# Designing a minibinder against the DAC domain of DisA

How does a small protein grip a surface that mixes exposed backbone, oily side chains and charges of both signs? Polar groups give up water when they are covered and need new partners, while nonpolar groups need a close fit. That is the problem posed by this site on the DAC domain of the DNA integrity scanning protein DisA from Acetivibrio thermocellus.

Target sequence: DDEIIEVLRMMAPGTSLREGLDNILLARTGALIVIGDSEKVLSLVDGGFYINKDYTPAHIYELAKMDGAIILSKDLKKILYANALLVPDTSIPTAETGTRHKTADRVAKQTGEVVVSISQRRNIITIYMGSRKYILRET

Our starting design, and the first running best, is a 94-residue minibinder that meets the target with its N-terminal loop and its first and third helices.

Starting sequence: RIVYVIKGADTFEEILAGMGRLLKKRIEQLEGEIEELDEIARRHLKEAKKAYKKVDKILRSRKPKPDPELKRLLKIVSKNLREADERLRRRRAQ

Computed backbone of the complex, before any changes:
């Protein structure tokens, strides 16, 4: 439970990460963002670009337009990968209906990393942590 | 699995140029292996080359800000090369 408080704190209004997520939400491009580059996460990557660039809200906003996943360092200081194809185990059950959200749910369950999915149509940001799911609404 | 590594880029424009450079290199590699590509993979390579031609034109223009089409075109090139690579991997595994 301390893990979830920490995750919610990193995405609290006014944080640099939240600014980037909100920009993507307003652009309606959608996004799939993994926080952490553990071996478990990297083993699921099939393609994309390793860029290792400093995180800014503007950079993540522009990179989200390329589809695929963005992988951030755990300390949120770097954008490590963009346009990454994540290939989680499809046998992992998920109640989600969209491909992006199914992938996010499965990756979070498989790796234990925090995964953020931003809907193109619905003004919501969804956070996946293991088997847990949290919805942040635009308000 | 193919992950393109961009080195030494300080600005977003340099990252986009690096992506283009690496995708061009991959196009050239696949052209050198064209005999091993099936018909569908060759079609993907053709689409990647067509999109890359437009990428190359944008990168040569030396505009100070990224052209909005550049990201879209890089995505098209990357997707088609990924498809061609997958088909090549499957053929080599058999």
């Amino acid at each position: 439970d301390d893990e979830i408080i920490e995750v919610l704190r990193m995405m609290a209004p006014g944080t640099s990460l939240r600014e980037g997520l909100d920009n993507i939400l307003l652009a309606r491009t959608g996004a799939l963002i993994v926080i952490g580059d553990s071996e478990k996460v990297l083993s699921l990557v099939d393609g994309g670009f390793y860029i290792n660039k400093d995180y800014t809200p503007a950079h993540i906003y522009e990179l989200a337009k390329m589809d695929g996943a963005i992988i951030l360092s755990k300390d949120l200081k770097k954008i490590l990968y963009a346009n990454a194809l994540l290939v989680p185990d499809t046998s992992i059950p998920t109640a989600e209906t969209g491909t992006r959200h199914k992938t996010a749910d499965r990756v979070a369950k498989q790796t234990g990393e925090v995964v953020v999915s931003i809907s193109q149509r619905r003004n919501i940001i969804t956070i996946y942590m293991g088997s847990r799911k949290y919805i942040l609404r635009e308000t | 699995r193919i992950v393109y590594v961009i080195k030494g880029a300080d600005t977003f424009e340099e990252i986009l140029a690096g992506m283009g450079r690496l995708l061009k290199k991959r196009i050239e590699q696949l052209e050198g292996e064209i005999e091993e590509l099936d018909e569908i993979a060759r079609r993907h390579l053709k689409e990647a080359k067509k999109a890359y031609k437009k990428v190359d034109k944008i990168l040569r223009s030396r505009k100070p800000k990224p052209d909005p089409e550049l990201k879209r075109l890089l995505k098209i090139v990357s997707k088609n090369l990924r498809e061609a690579d997958e088909r090549l991997r499957r053929r080599r595994a058999q």

Every structure and every effect on binding here comes from computation, not from experiment.

## R1V + F12E + R82L

Does the R1V + F12E + R82L variant lose affinity for the target?

Result: Yes, predicted affinity falls sharply. In the running best, binder Arg1 hydrogen-bonds to the backbone of target Val45, Phe12 rests against target Glu62 and Leu63, and Arg82 hydrogen-bonds to target Asn83. The variant has no reliable bound structure. Lost hydrogen bonds and a new acid beside Glu62 are plausible causes, but we cannot separate them.

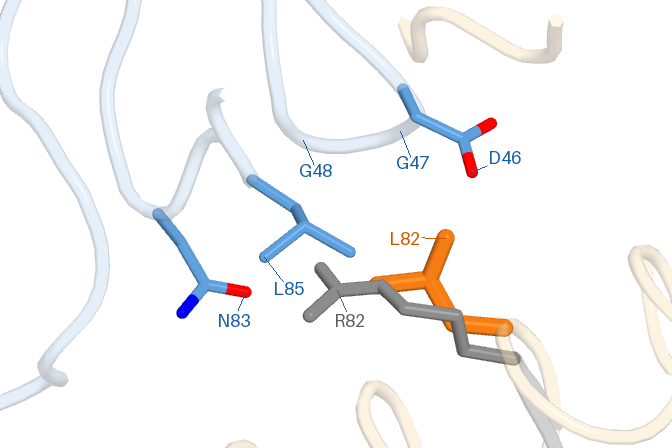
The R82L edit near target Asp46, Gly47, Gly48, Asn83 and Leu85, with the old side chain gray, the new one orange and target residues blue. Each close-up shows one of several predicted models, with close polar atoms joined by dashes; some don't hold up in repeat predictions, and the text doesn't count them.

## Y4D

Tighter or looser binding after Y4D?

Result: Much looser, by prediction. Tyr4, in the binder's opening loop, pairs its backbone with target Gly48 and Tyr50 and lies against target Phe49. With aspartate, the binder cannot be placed with confidence. Aspartate has the same backbone groups, so the ring is probably needed to hold that pairing in position.

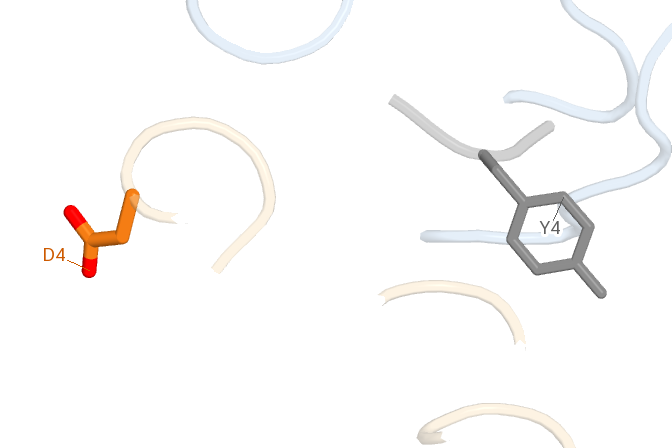
The Y4D edit, with the old binder laid onto the new pose and no target residue near enough to draw.

## E28K

Is binding impaired by E28K?

Result: No, predicted binding is preserved. Neither glutamate nor lysine at this position in binder helix 1 keeps steady contact with the target, which likely explains why reversing the charge matters so little. A backbone hydrogen bond to target Lys53 shifts from binder Asp10 to Ala9. Ties are not carried forward.

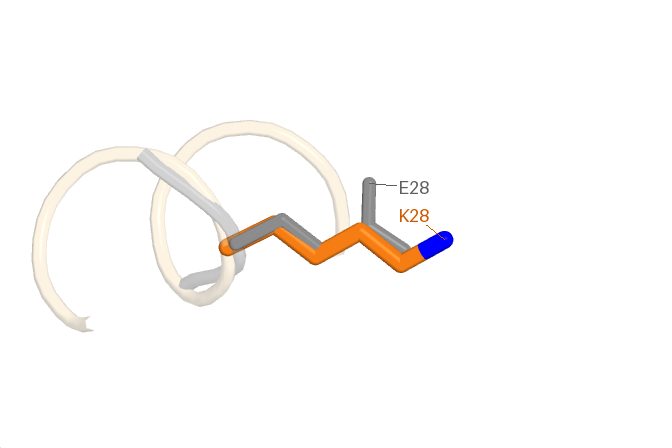
The E28K edit, with no target residue near enough to draw.

## R1F

Would ordering R1F give us a better binder than we have now?

Result: No, we should expect a worse one. Phenylalanine at the binder's tip touches target Val45 and Asp46 but lacks arginine's hydrogen bond to the Val45 backbone. Further along, binder Val3 leaves target Tyr81, Tyr4 loses its bond to target Gly48, and Val5 leaves target Tyr50. The ring seems to unseat the loop, and new bonds to target Lys53 and Lys65 do not compensate.

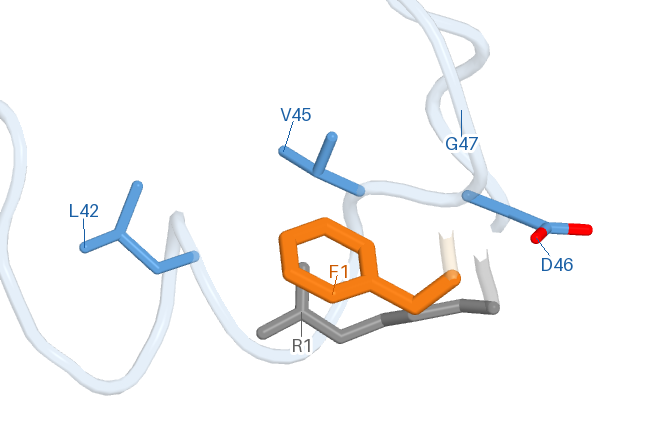
The R1F edit beside target Leu42, Val45, Asp46 and Gly47.

## V3D + Y4K

Here is a basic question: what does V3D + Y4K do to affinity?

Result: It greatly reduces computed affinity. Binder Val3 and Tyr4 normally lean on target Tyr81 and Phe49, and with charges in their place no trustworthy complex emerges. Both variants that remove Tyr4 fare badly, suggesting that its ring matters, although V3D may share the blame here.

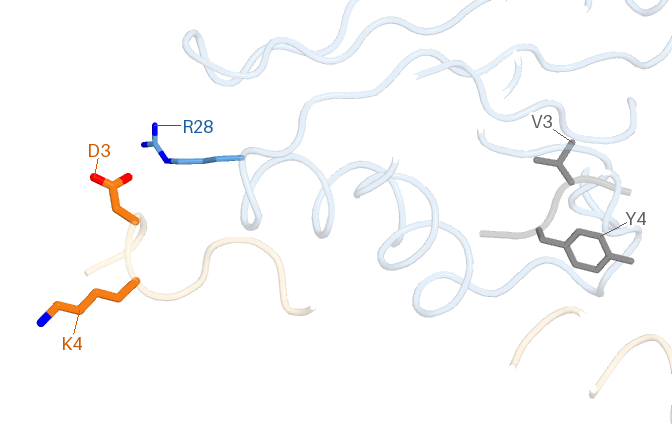
The V3D + Y4K edits with target Arg28, the old binder laid onto the new pose.

## M19I

Which tag fits the M19I variant: better, worse or tie?

Result: Worse, by a wide predicted margin. Met19 reaches from binder helix 1 to target Phe49 and Met66, whereas the isoleucine variant finds no convincing placement. Both residues are hydrophobic, so shape is the likely issue: methionine is long and flexible, while isoleucine is shorter and branches next to the backbone.

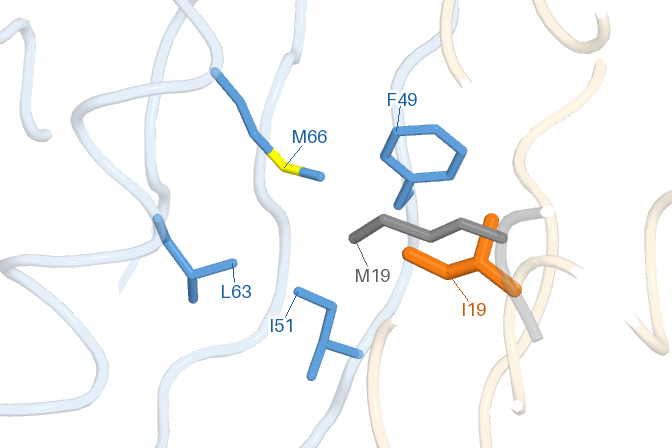
The M19I edit among target Phe49, Ile51, Leu63 and Met66.

## Y52L + K75R

Does Y52L + K75R cost the binder affinity?

Result: No, modelled affinity is preserved. Position 52, in binder helix 2, has no lasting target contact before or after. In helix 3, Arg75 retains lysine's salt bridge to target Asp67, though it no longer touches target Met66. Either positive side chain appears to serve, and the running best stays as it is.

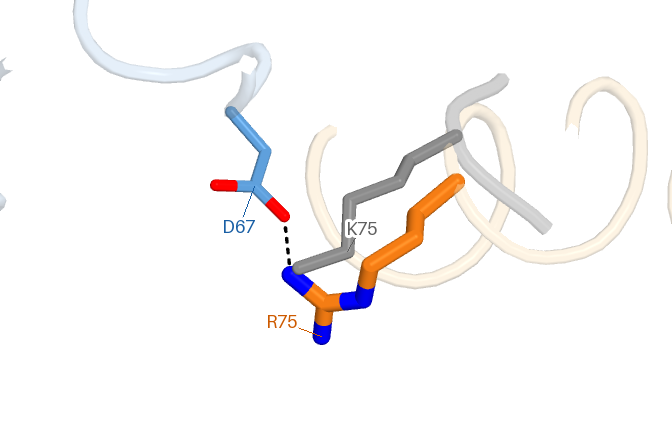
The K75R edit beside target Asp67, the old binder laid onto the new pose.

## R1H + I15E + R82N

Is binding tighter or looser after R1H + I15E + R82N?

Result: Far looser, the prediction says. Ile15, in binder helix 1, sits against target Ile51 and Lys53, so glutamate would bring a charge into a partly nonpolar spot. The binder also gives up the arginines that bond to target Val45 and Asn83. With no dependable structure for the variant, we cannot tell which edit hurts most.

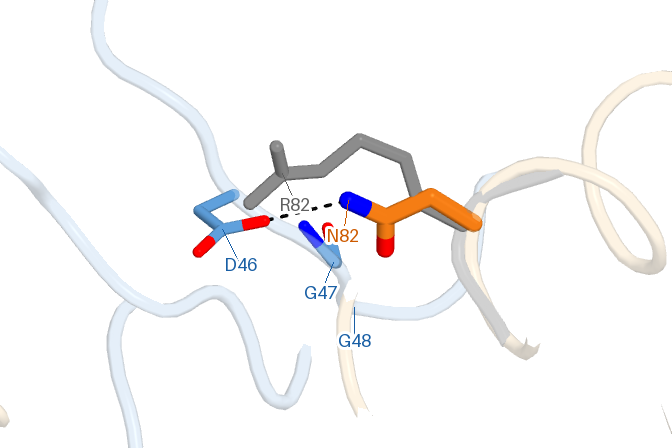
The R82N edit with target Asp46, Gly47 and Gly48, the old binder laid onto the new pose.

## D10E + D67I

Does D10E + D67I impair binding?

Result: No, computed binding holds about level. Both edits lie in binder loops. Asp10 bonds through its backbone to target Lys53; Glu10 only grazes that residue, but binder Ala9 takes over the bond, perhaps evening things out. The binder's own position 67 has no steady target contact in either form.

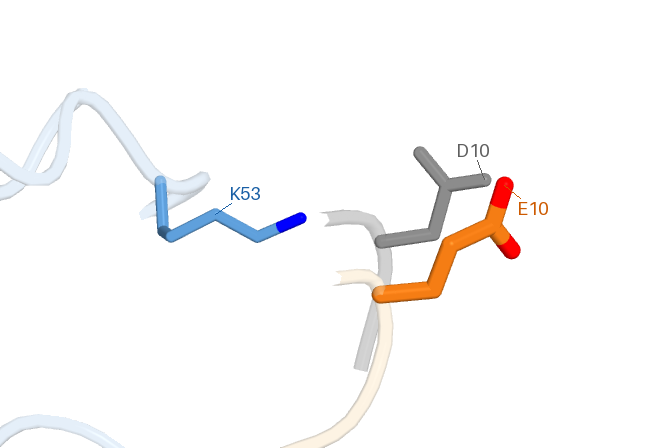
The D10E edit beside target Lys53.

## V5E

Would we get a better binder by ordering V5E?

Result: No, a predicted equivalent. Glutamate in the binder's opening loop lies against target Tyr50 as valine does, presumably using its methylene groups. Binder Arg1 gains a salt bridge to target Asp46, while binder Ser78 loses its hydrogen bond to target Asn83. These and other shifts seem to balance.

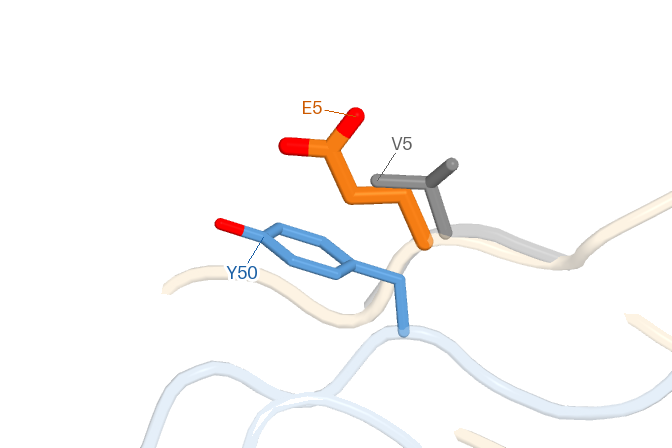
The V5E edit beside target Tyr50.

## R82T

What does R82T do to affinity for the target?

Result: It reduces predicted affinity severely. From binder helix 3, Arg82 hydrogen-bonds to the backbone and side chain of target Asn83 and lies along target Leu85. Threonine is probably too short to do this, and the variant has no credible docked arrangement. Losing Arg82 could therefore be enough to explain the earlier variants containing R82L and R82N.

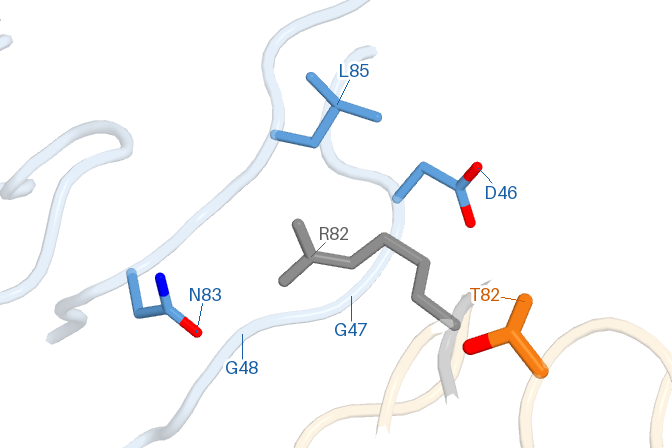
The R82T edit near target Asp46, Gly47, Gly48, Asn83 and Leu85.

## R1G + I15V + K79R

Better, worse or tie: how would you tag R1G + I15V + K79R?

Result: Better, with a large predicted gain. Binder Gly1 bonds through its backbone to target Asp46, and binder Ile2 now pairs with the backbone of target Gly48, although the salt bridge from binder Arg89 to Asp46 disappears. Val15 keeps isoleucine's contacts with target Ile51 and Lys53, and position 79 in helix 3 makes no steady contact either way.

Glycine may let the loop settle more comfortably along the target, but no variant isolates that edit. All three are carried forward in the new running best.

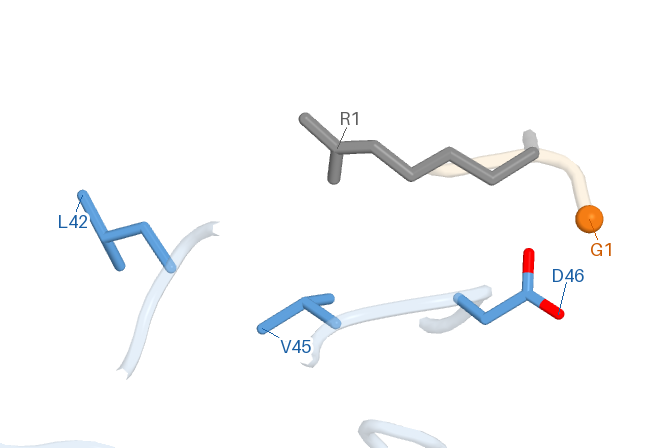
The R1G edit beside target Leu42, Val45 and Asp46.

## I2K + F12L + L81V

Does the I2K + F12L + L81V variant lose affinity?

Result: No, expected affinity is preserved. Binder Lys2 keeps the bond to target Gly48, as suits a contact made through backbone. In helix 1, Leu12 still meets target Glu62 and Leu63, though it misses target His59, which Phe12 reaches in the running best. Binder position 81 has no stable contact as leucine or valine. None of these edits is kept.

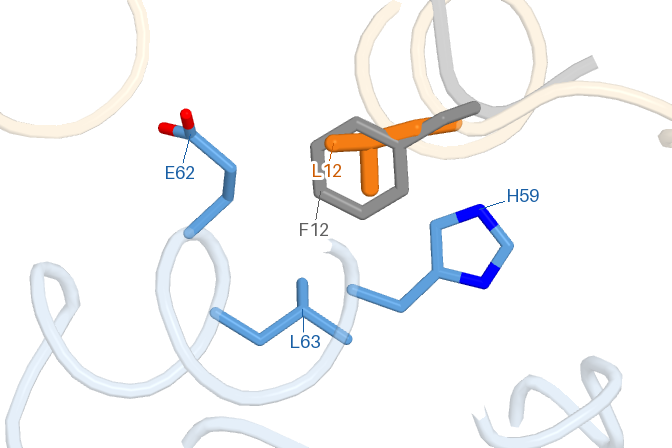
The F12L edit beside target His59, Glu62 and Leu63.

## G1R + I2N + F12L

Tighter or looser after G1R + I2N + F12L?

Result: Probably looser, though this prediction is uncertain. Binder Arg1 forms a salt bridge with target Glu39 and bonds to the backbone of target Leu42 and Gly47. Binder Asn2 bonds to target Asp46, and its pairing with target Gly48 is lost. Leu12 again misses target His59, but the previous variant tolerates that, so suspicion falls on the rearranged loop tip. New contacts need not add up to a better interface.

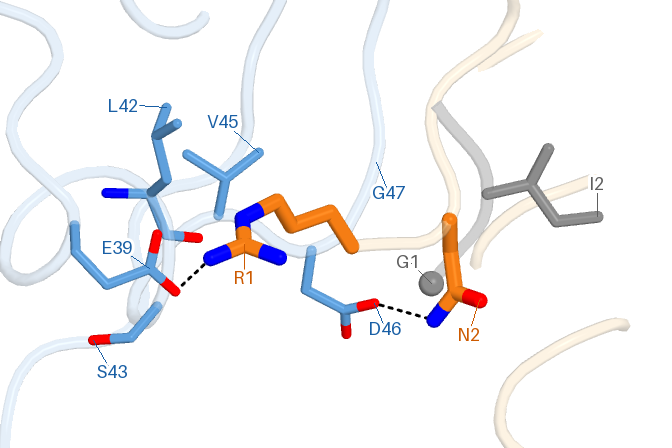
The G1R + I2N edits with target Glu39, Leu42, Ser43, Val45, Asp46 and Gly47, the old binder laid onto the new pose.

## V5I + S78A

Is binding impaired by V5I + S78A?

Result: Not at all; predicted binding is enhanced. Binder Ile5 keeps the contact with target Tyr50, now with a larger side chain. In helix 3, Ala78 trades serine's hydrogen bond to target Asn83 for contact with target Phe49. Better nonpolar cover of these rings may explain the gain, though we cannot divide the credit. Both edits join the running best.

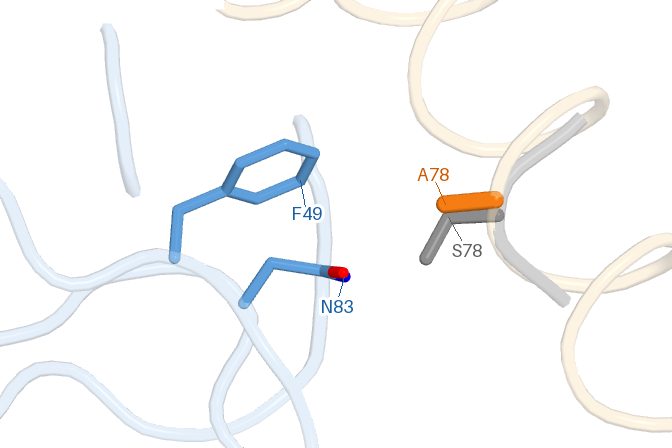
The S78A edit beside target Phe49 and Asn83.

## K71I

Would ordering K71I give us a better binder than the running best?

Result: Yes, a better one is predicted. Lys71, in binder helix 3, forms a salt bridge with target Glu62 but also sits near the like charge of target Lys65. Isoleucine stays in contact with target Glu62, Lys65 and Met66 and adds Leu63. Relief from repulsion and fuller hydrophobic contact apparently outweigh the lost salt bridge, and the edit is kept.

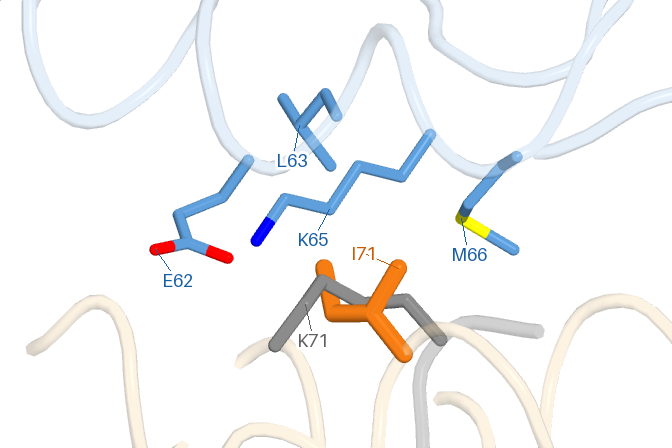
The K71I edit among target Glu62, Leu63, Lys65 and Met66.

## The design with R1G + V5I + I15V + K71I + S78A + K79R

This is the best design overall. It is predicted to bind far better than the start, and its interface is modelled with confidence.

Final sequence: GIVYIIKGADTFEEVLAGMGRLLKKRIEQLEGEIEELDEIARRHLKEAKKAYKKVDKILRSRKPKPDPELIRLLKIVARNLREADERLRRRRAQ

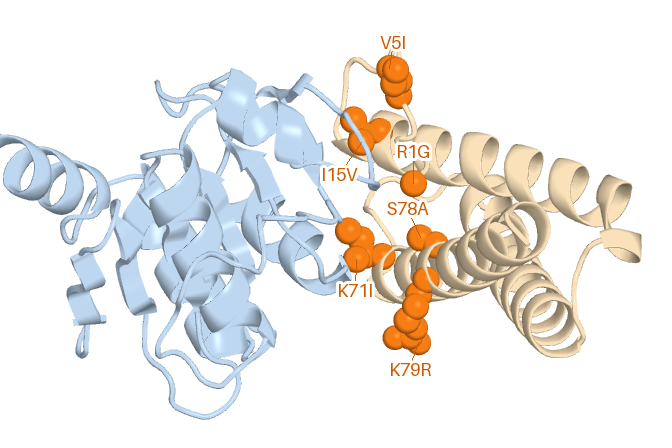
The whole final complex, with the target pale blue, the binder pale orange and side chains that differ from the start as orange spheres.

So what does this target want from a binder? The predictions favor an extended loop whose backbone, at binder positions 2, 4 and 6, pairs with target Gly48 and Tyr50, with Tyr4 resting on target Phe49. The best design begins that loop with glycine and sets Val3 and Ile5 against target Tyr81 and Tyr50, although position 5 also tolerates glutamate.

They also favor well-fitted nonpolar side chains on the helices. Binder Met19, Leu23 and Ala78 gather around target Phe49, Val15 meets target Ile51, and Phe12 and Ile71 cover the target helix around Leu63, with leucine apparently acceptable at position 12. Among polar contacts, the clearest preference is for binder Arg82 at target Asn83, while lysine or arginine can serve at position 75 beside target Asp67.

The predictions argue against phenylalanine at binder position 1, a charge in place of Tyr4, isoleucine in place of Met19 and a shorter replacement for Arg82. Acids at positions 12 and 15 are also suspect, though they appear only alongside the loss of Arg82.